The target, a bacterial phosphotyrosine protein phosphatase: MTNVLFVCSRNRWRSPTAERIYRGKAGLNVRSAGTSKVAVHPLTADDVAWSDVIILMEDKHKSRMTAAFPDGIRYKDIHVLGIPDDYRFMQPELVEELTQAIDAILFPQE

The starting design, a 93-residue minibinder: SLRERIKEAKKNPEKVTVEEVRFLVEFLMAEARYAAEKSGNKEAVKEMEELGKLIEKLFKELESAKNMSEQERIEIVDDILDLLGELLVEIEQ

The target's site is rich in positive charge. Its loops supply Ser9, Arg10, Arg12, Trp13, Ser36, Lys37, Val38, Asp85, Asp86 and Arg88, and its helical parts add Lys60, Arg64 and Ala67. The binder meets it mainly with helices 3 and 4. All structures and outcomes here are computed, with no binding measured.

Each trial makes replacements in the binder and is compared with the best design so far, which stays unless it is beaten.

Trial 1: What happens with Leu58Phe in helix 3 and Gln93Tyr at the chain's end?

Result: The design is predicted to bind worse. Phe58 extends leucine's contact with target Val38 to Lys37, and Tyr93 rests against target Arg88, which glutamine only grazed. However, binder Leu54 leaves target Val38 and binder Asp79 loses its hydrogen bond to target Ser36, so the larger rings may disturb the surrounding fit.

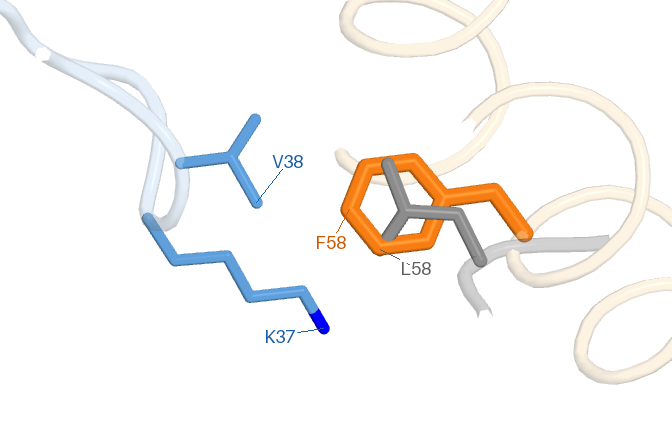
Leu58Phe beside target Lys37 and Val38, with the old side chain gray, the new one orange and target residues blue. Each close-up shows one of several predicted models, with close polar atoms joined by dashes; the text counts only contacts that most of the models share.

Trial 2: How do Gly85Thr and Glu90Ile, both in helix 4, fare?

Result: The pair is predicted to stabilize the complex and is carried forward. Position 90 trades a salt bridge with target Arg12 for packing on target Trp13, whose ring suits a nonpolar neighbor. Thr85 brushes target Asp85, where glycine had no steady contact. Binder Glu47 also gains a salt bridge to target Arg88, though binder Lys7 and Lys10 lose theirs.

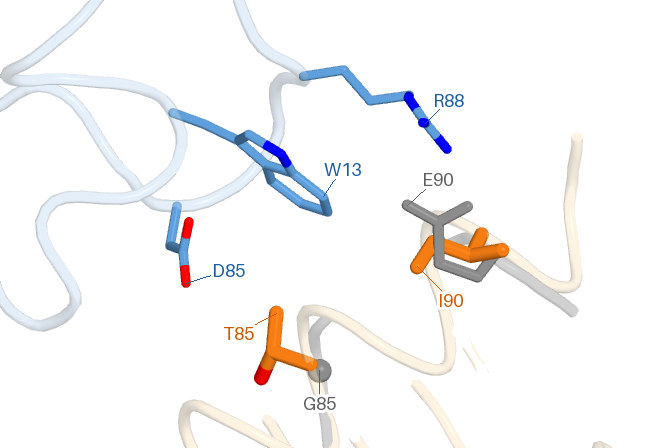
Glu90Ile and Gly85Thr near target Trp13, Asp85 and Arg88, with the old binder laid onto the new pose.

Trial 3: What comes of Glu47Tyr in helix 3 with Asp78Tyr in helix 4?

Result: Predicted binding is worse. Tyr47 lies against target Arg12 but gives up glutamate's salt bridges to Arg12 and Arg88. Tyr78 likewise keeps the packing on target Lys60 without the charge pairing. Neutral rings seem poor substitutes for acids on this positive surface.

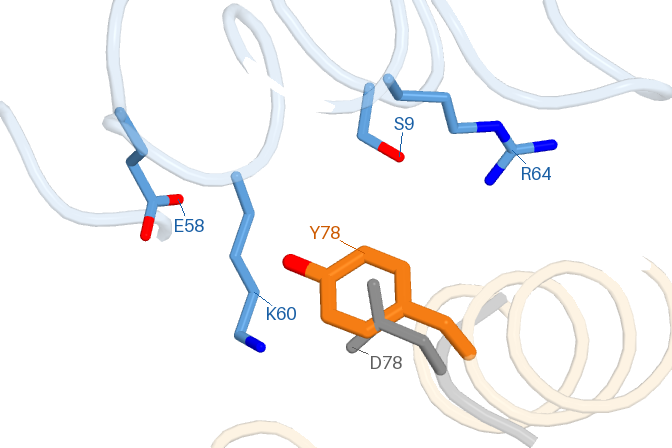
Asp78Tyr among target Ser9, Glu58, Lys60 and Arg64.

Trial 4: What do Glu86Gln and Ile90Tyr do in helix 4?

Result: They are predicted to destabilize the complex greatly. Glu86 had paired with target Arg10 and, like Ile90, packed on target Trp13. The variant has no reliable pose, so its contacts cannot show whether lost charge or added bulk is responsible.

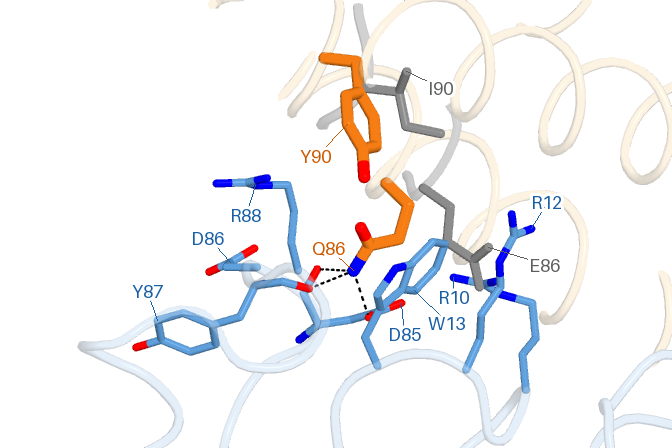
Glu86Gln and Ile90Tyr near target Arg10, Arg12, Trp13 and Asp85.

Trial 5: And Leu54Ala in helix 3, combined with Thr85Met?

Result: This design is predicted to bind far worse. Alanine loses the contact that Leu54 made with target Val38, presumably because it is too short. Met85 only skims target Asp85 and Asp86, and offers these acids no good hydrogen-bond donor.

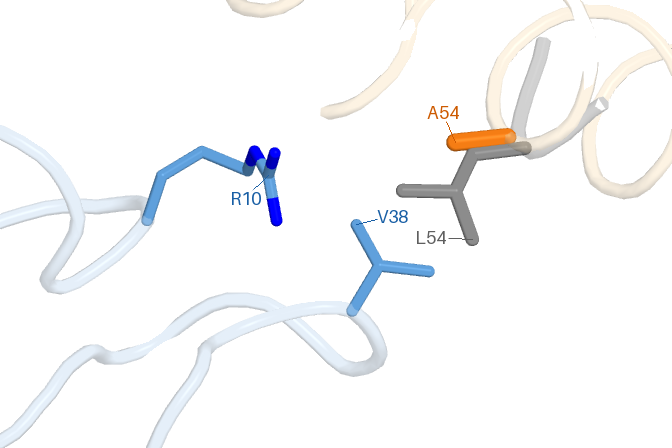
Leu54Ala beside target Arg10 and Val38.

Trial 6: How does the binder respond to Glu61Tyr in helix 3, plus Leu83Val and Glu86Asp in helix 4?

Result: A large destabilization of the complex is predicted. Tyr61 forfeits a salt bridge to target Lys37. The shorter Val83 still meets target Arg10, and Asp86 still engages target Arg10 and Trp13, but binder Glu47 loses target Arg12. New salt bridges from binder Glu72 and Asp82 apparently do not compensate.

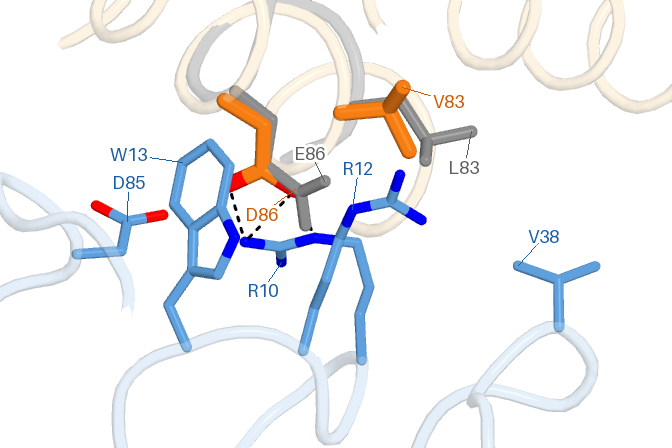
Glu86Asp and Leu83Val near target Arg10, Arg12, Trp13 and Val38.

Trial 7: What follows from Glu75Tyr and Leu88Met in helix 4?

Result: The design is predicted to bind better and becomes the best design so far. Tyr75 packs on target Arg64 as glutamate did, and its ring may offer arginine a broader surface. Position 88 has no steady target contact before or after, although a contribution from methionine cannot be excluded.

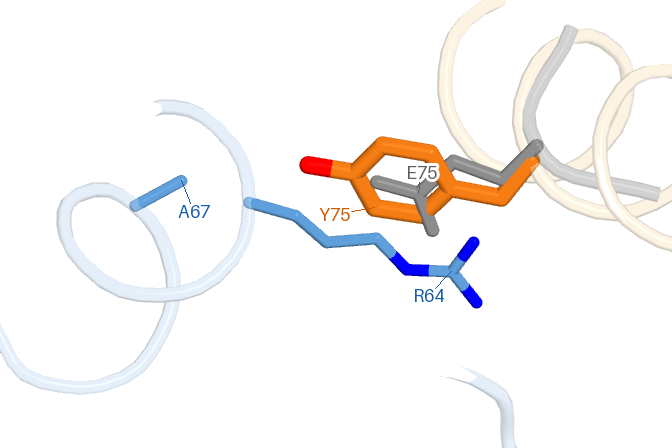
Glu75Tyr beside target Arg64 and Ala67.

Trial 8: What is the effect of Ile76His and Asp82Asn in helix 4?

Result: Predicted stability is about the same. His76 hydrogen-bonds to target Lys37, which isoleucine hardly reached. Asn82 keeps the bond to target Ser9 and turns a salt bridge with target Lys60 into a hydrogen bond. It also removes a negative charge near target Asp85, so gains and losses may cancel.

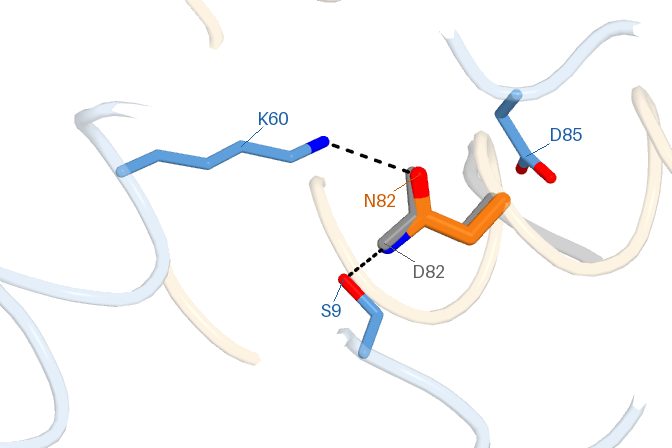
Asp82Asn among target Ser9, Lys60 and Asp85.

Trial 9: Where do Glu86Asn and Ile90Val leave the design?

Result: It is predicted to bind about as well as before. Asn86 replaces salt bridges to target Arg10 and Arg12 with hydrogen bonds to target Arg10 and Asp85. Both new side chains still pack on target Trp13. A charge at position 86 thus appears dispensable, at least in this combination.

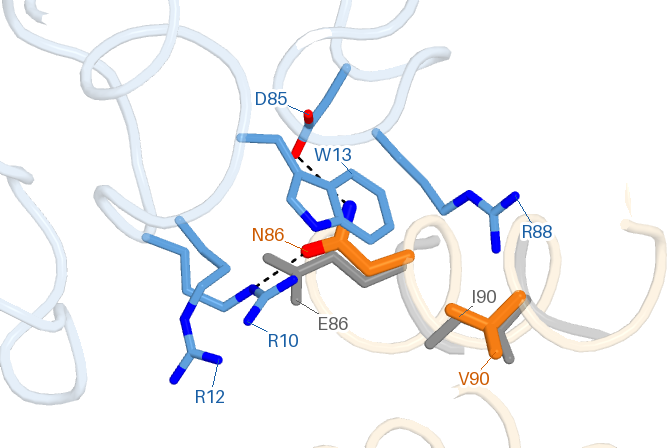
Glu86Asn and Ile90Val near target Arg10, Trp13 and Asp85.

Trial 10: What about Leu51Tyr in helix 3 with Thr85Leu?

Result: Together they are predicted to destabilize the complex. Tyr51 packs against target Arg12 and hydrogen-bonds to it, where leucine made only glancing contact. Leu85, however, loosens the packing that threonine now makes on target Asp85. A nonpolar side chain may suit that acid poorly.

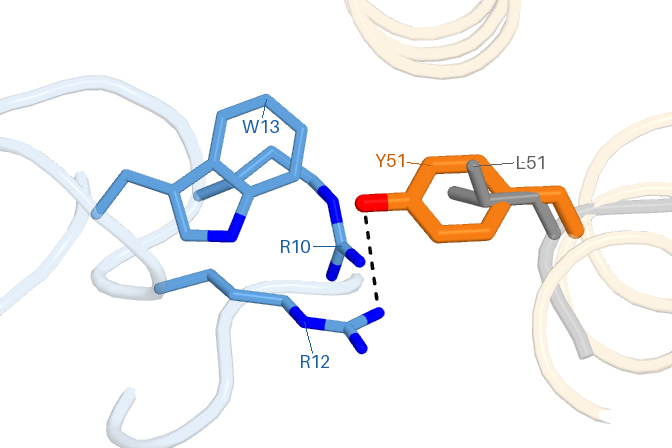
Leu51Tyr beside target Arg10, Arg12 and Trp13.

Trial 11: How do Leu51Pro, Leu58His and Glu61Pro play out in helix 3?

Result: The variant is predicted to bind worse. His58 stays against target Val38 and Pro51 remains at the fringe of target Arg12, but Pro61 drops the salt bridge to target Lys37. Proline lacks the backbone hydrogen that helices rely on, so the helix itself may suffer.

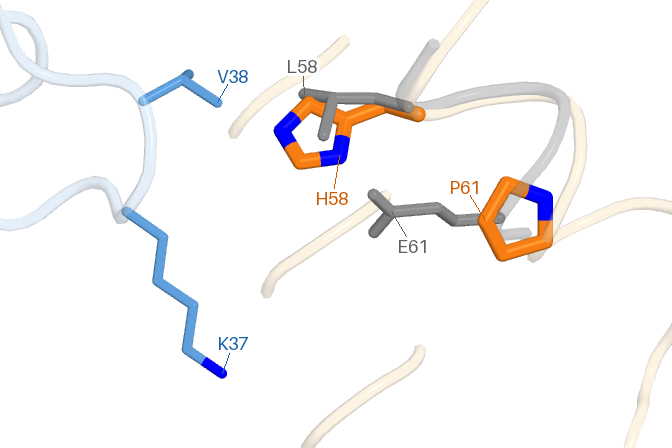
Leu58His and Glu61Pro near target Lys37 and Val38.

Trial 12: What happens when Glu47Leu accompanies Thr85Ser?

Result: Predicted binding is much worse. Leu47 cannot form glutamate's salt bridges to target Arg12 and Arg88, and only brushes Arg12. Ser85 lacks threonine's methyl group and makes lighter contact with target Asp85. As in trial 3, a setback coincides with removing the acid at 47.

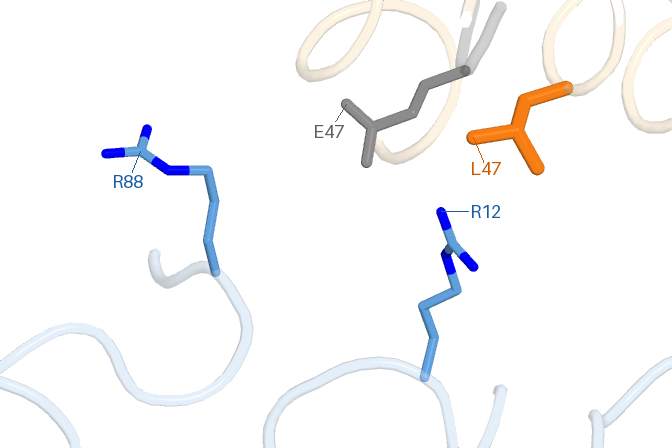
Glu47Leu beside target Arg12 and Arg88.

Trial 13: And with Glu47Asp and Leu51Ile?

Result: Little change in stability is predicted. Asp47 preserves the salt bridges to target Arg12 and Arg88, while Ile51 loses only faint contacts with target Arg10 and Arg12. Charge seems to matter more than length at position 47.

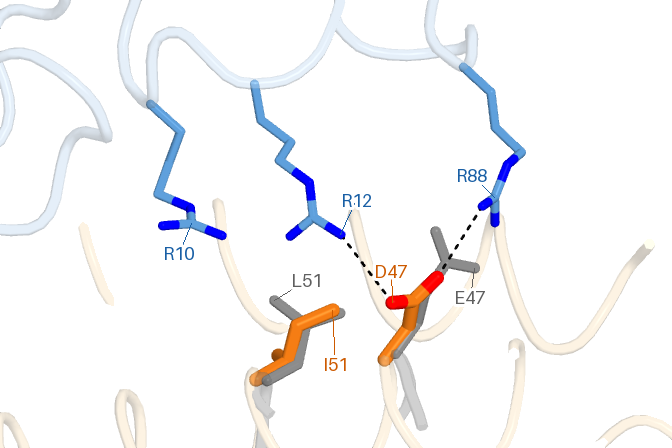
Glu47Asp and Leu51Ile near target Arg10, Arg12 and Arg88.

Trial 14: What do Glu86Asp and Gln93Thr bring?

Result: They are predicted to destabilize the complex. Thr93 adds a hydrogen bond to the existing packing on target Arg88. Asp86 holds target Arg10 and Trp13 but lies close to target Asp85, and both it and binder Glu47 lose target Arg12. Since asparagine was tolerated at 86, the trouble may be short reach combined with negative charge.

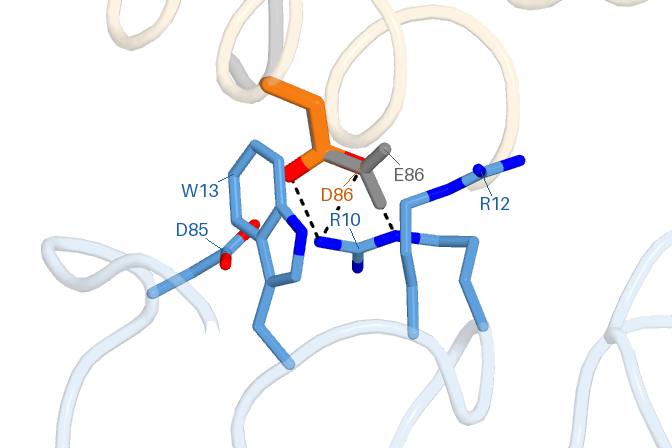
Glu86Asp among target Arg10, Arg12, Trp13 and Asp85.

Trial 15: How does the design fare with Tyr75Gln and Leu83Ser?

Result: It is predicted to bind far worse. Gln75 only grazes target Lys37 and Arg64, and Ser83 swaps packing on target Arg10 for a hydrogen bond. Binder Leu58 and Asp79 also lose their packing on target Val38 and Ser36, suggesting a wider loosening.

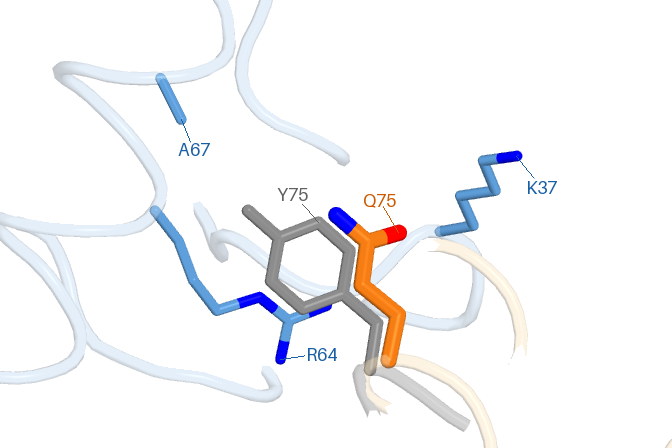
Tyr75Gln near target Lys37, Arg64 and Ala67.

Trial 16: What comes of Leu51Gln, Tyr75Glu and Glu86Asp together?

Result: The complex is predicted to be strongly destabilized. Gln51 gains a hydrogen bond to target Arg12, but Asp86 again loses that arginine and sits near target Asp85. Glu75 still packs on target Arg64, though without a ring. The blame cannot be divided among them.

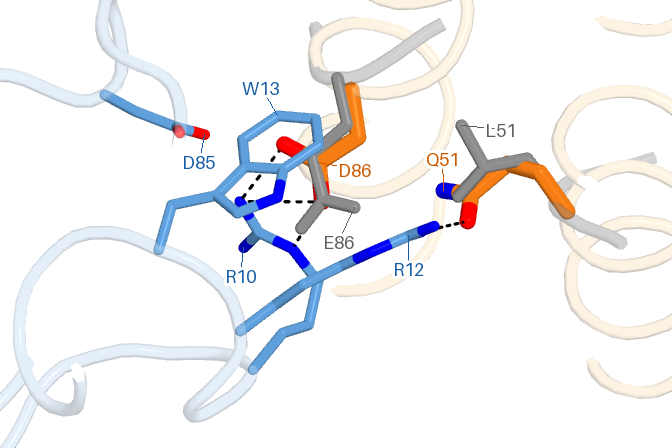
Glu86Asp and Leu51Gln near target Arg10, Arg12, Trp13 and Asp85.

Trial 17: What is the outcome of Lys10Arg in helix 1, with Leu54Ile and Asp78Tyr?

Result: Worse binding is predicted. Binder Arg10 pairs with target Glu58, but it remains near positive target Lys60 and now approaches target Arg14 too. Ile54 keeps the contact with target Val38. Tyr78 once more gives up the salt bridge to target Lys60, a plausible cost.

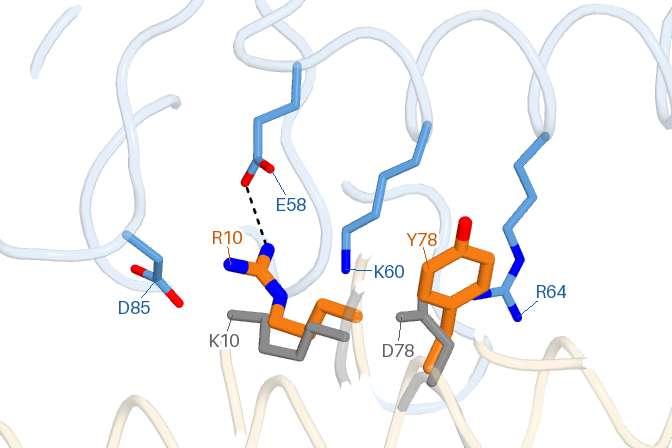
Lys10Arg and Asp78Tyr near target Glu58, Lys60 and Arg64.

Trial 18: What do Glu86His and Val89Ala do in helix 4?

Result: The pair is predicted to destabilize the complex severely. His86 stays on target Trp13 but exchanges salt bridges to target Arg10 and Arg12 for hydrogen bonds to target Asp85 and Arg88. Ala89 loses valine's packing on target Trp13 and Arg88. The binder shifts, suggesting that these positions help to seat it.

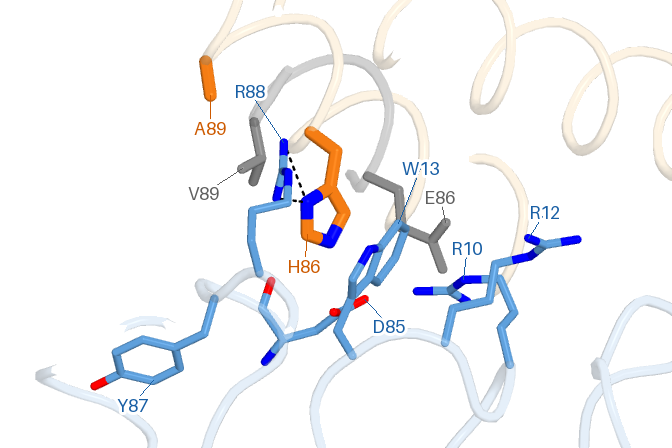
Glu86His and Val89Ala near target Arg10, Arg12, Trp13, Asp85 and Arg88.

Trial 19: What follows from Phe23Lys in helix 2, with Leu51Thr and Thr85Asn?

Result: This design is predicted to bind better, and all three replacements are kept. Asn85 hydrogen-bonds to the backbone of target Asp85, where threonine simply packed. Thr51 hydrogen-bonds to target Arg12, and binder Lys7 regains its salt bridge to target Asp86. Position 23 has no steady target contact either way. Tyrosine and glutamine at 51 also bonded to target Arg12 in losing designs, so that bond alone does not ensure a gain.

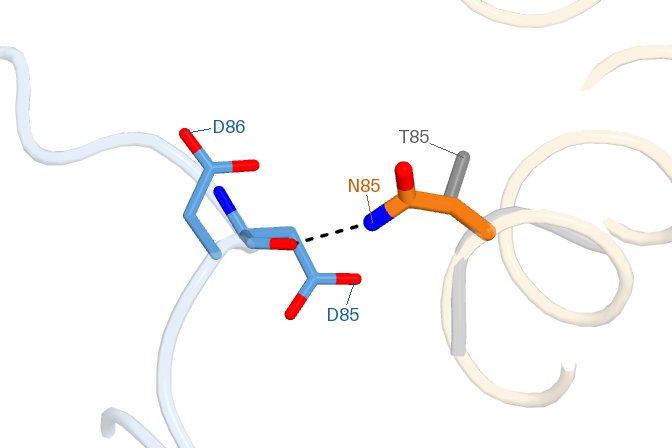
Thr85Asn beside target Asp85 and Asp86.

The best design overall comes from trial 19: SLRERIKEAKKNPEKVTVEEVRKLVEFLMAEARYAAEKSGNKEAVKEMEETGKLIEKLFKELESAKNMSEQERIYIVDDILDLLNELMVIIEQ

It differs from the start by Phe23Lys, Leu51Thr, Glu75Tyr, Gly85Asn, Leu88Met and Glu90Ile. It is predicted to bind far better, and its modelled interface is confident.

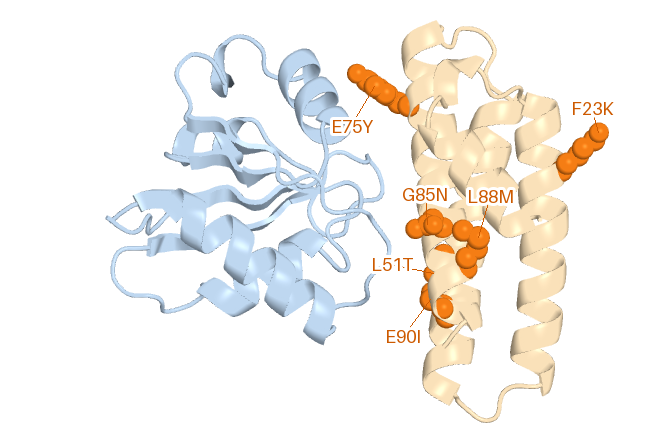
The final complex, with the target pale blue, the binder pale orange and side chains that differ from the start as orange spheres.

What does this target want from a binder?

The predictions favor acids facing its positive residues: glutamate or aspartate at binder position 47 for target Arg12 and Arg88, Asp78 for target Lys60, and Glu86 for target Arg10 and Arg12. Asparagine appears tolerable at 82 and 86. The favored design also retains Glu61 against target Lys37 and Asp79 against target Ser36 and Arg64.

Among these charges, the predictions favor close packing: binder Val89 and isoleucine or valine at 90 on target Trp13, Leu83 on target Arg10, Leu58 on target Val38, and Tyr75 on target Arg64. Asparagine or threonine at 85 suits the edge by target Asp85, and threonine at 51 fits beside target Arg12.

The predictions weigh against removing the acid at 47 or 78, shrinking 54, 83 or 89, long nonpolar side chains at 85, aspartate at 86, and prolines in helix 3. Because every trial combines replacements, these preferences are inferred from patterns and remain untested one by one.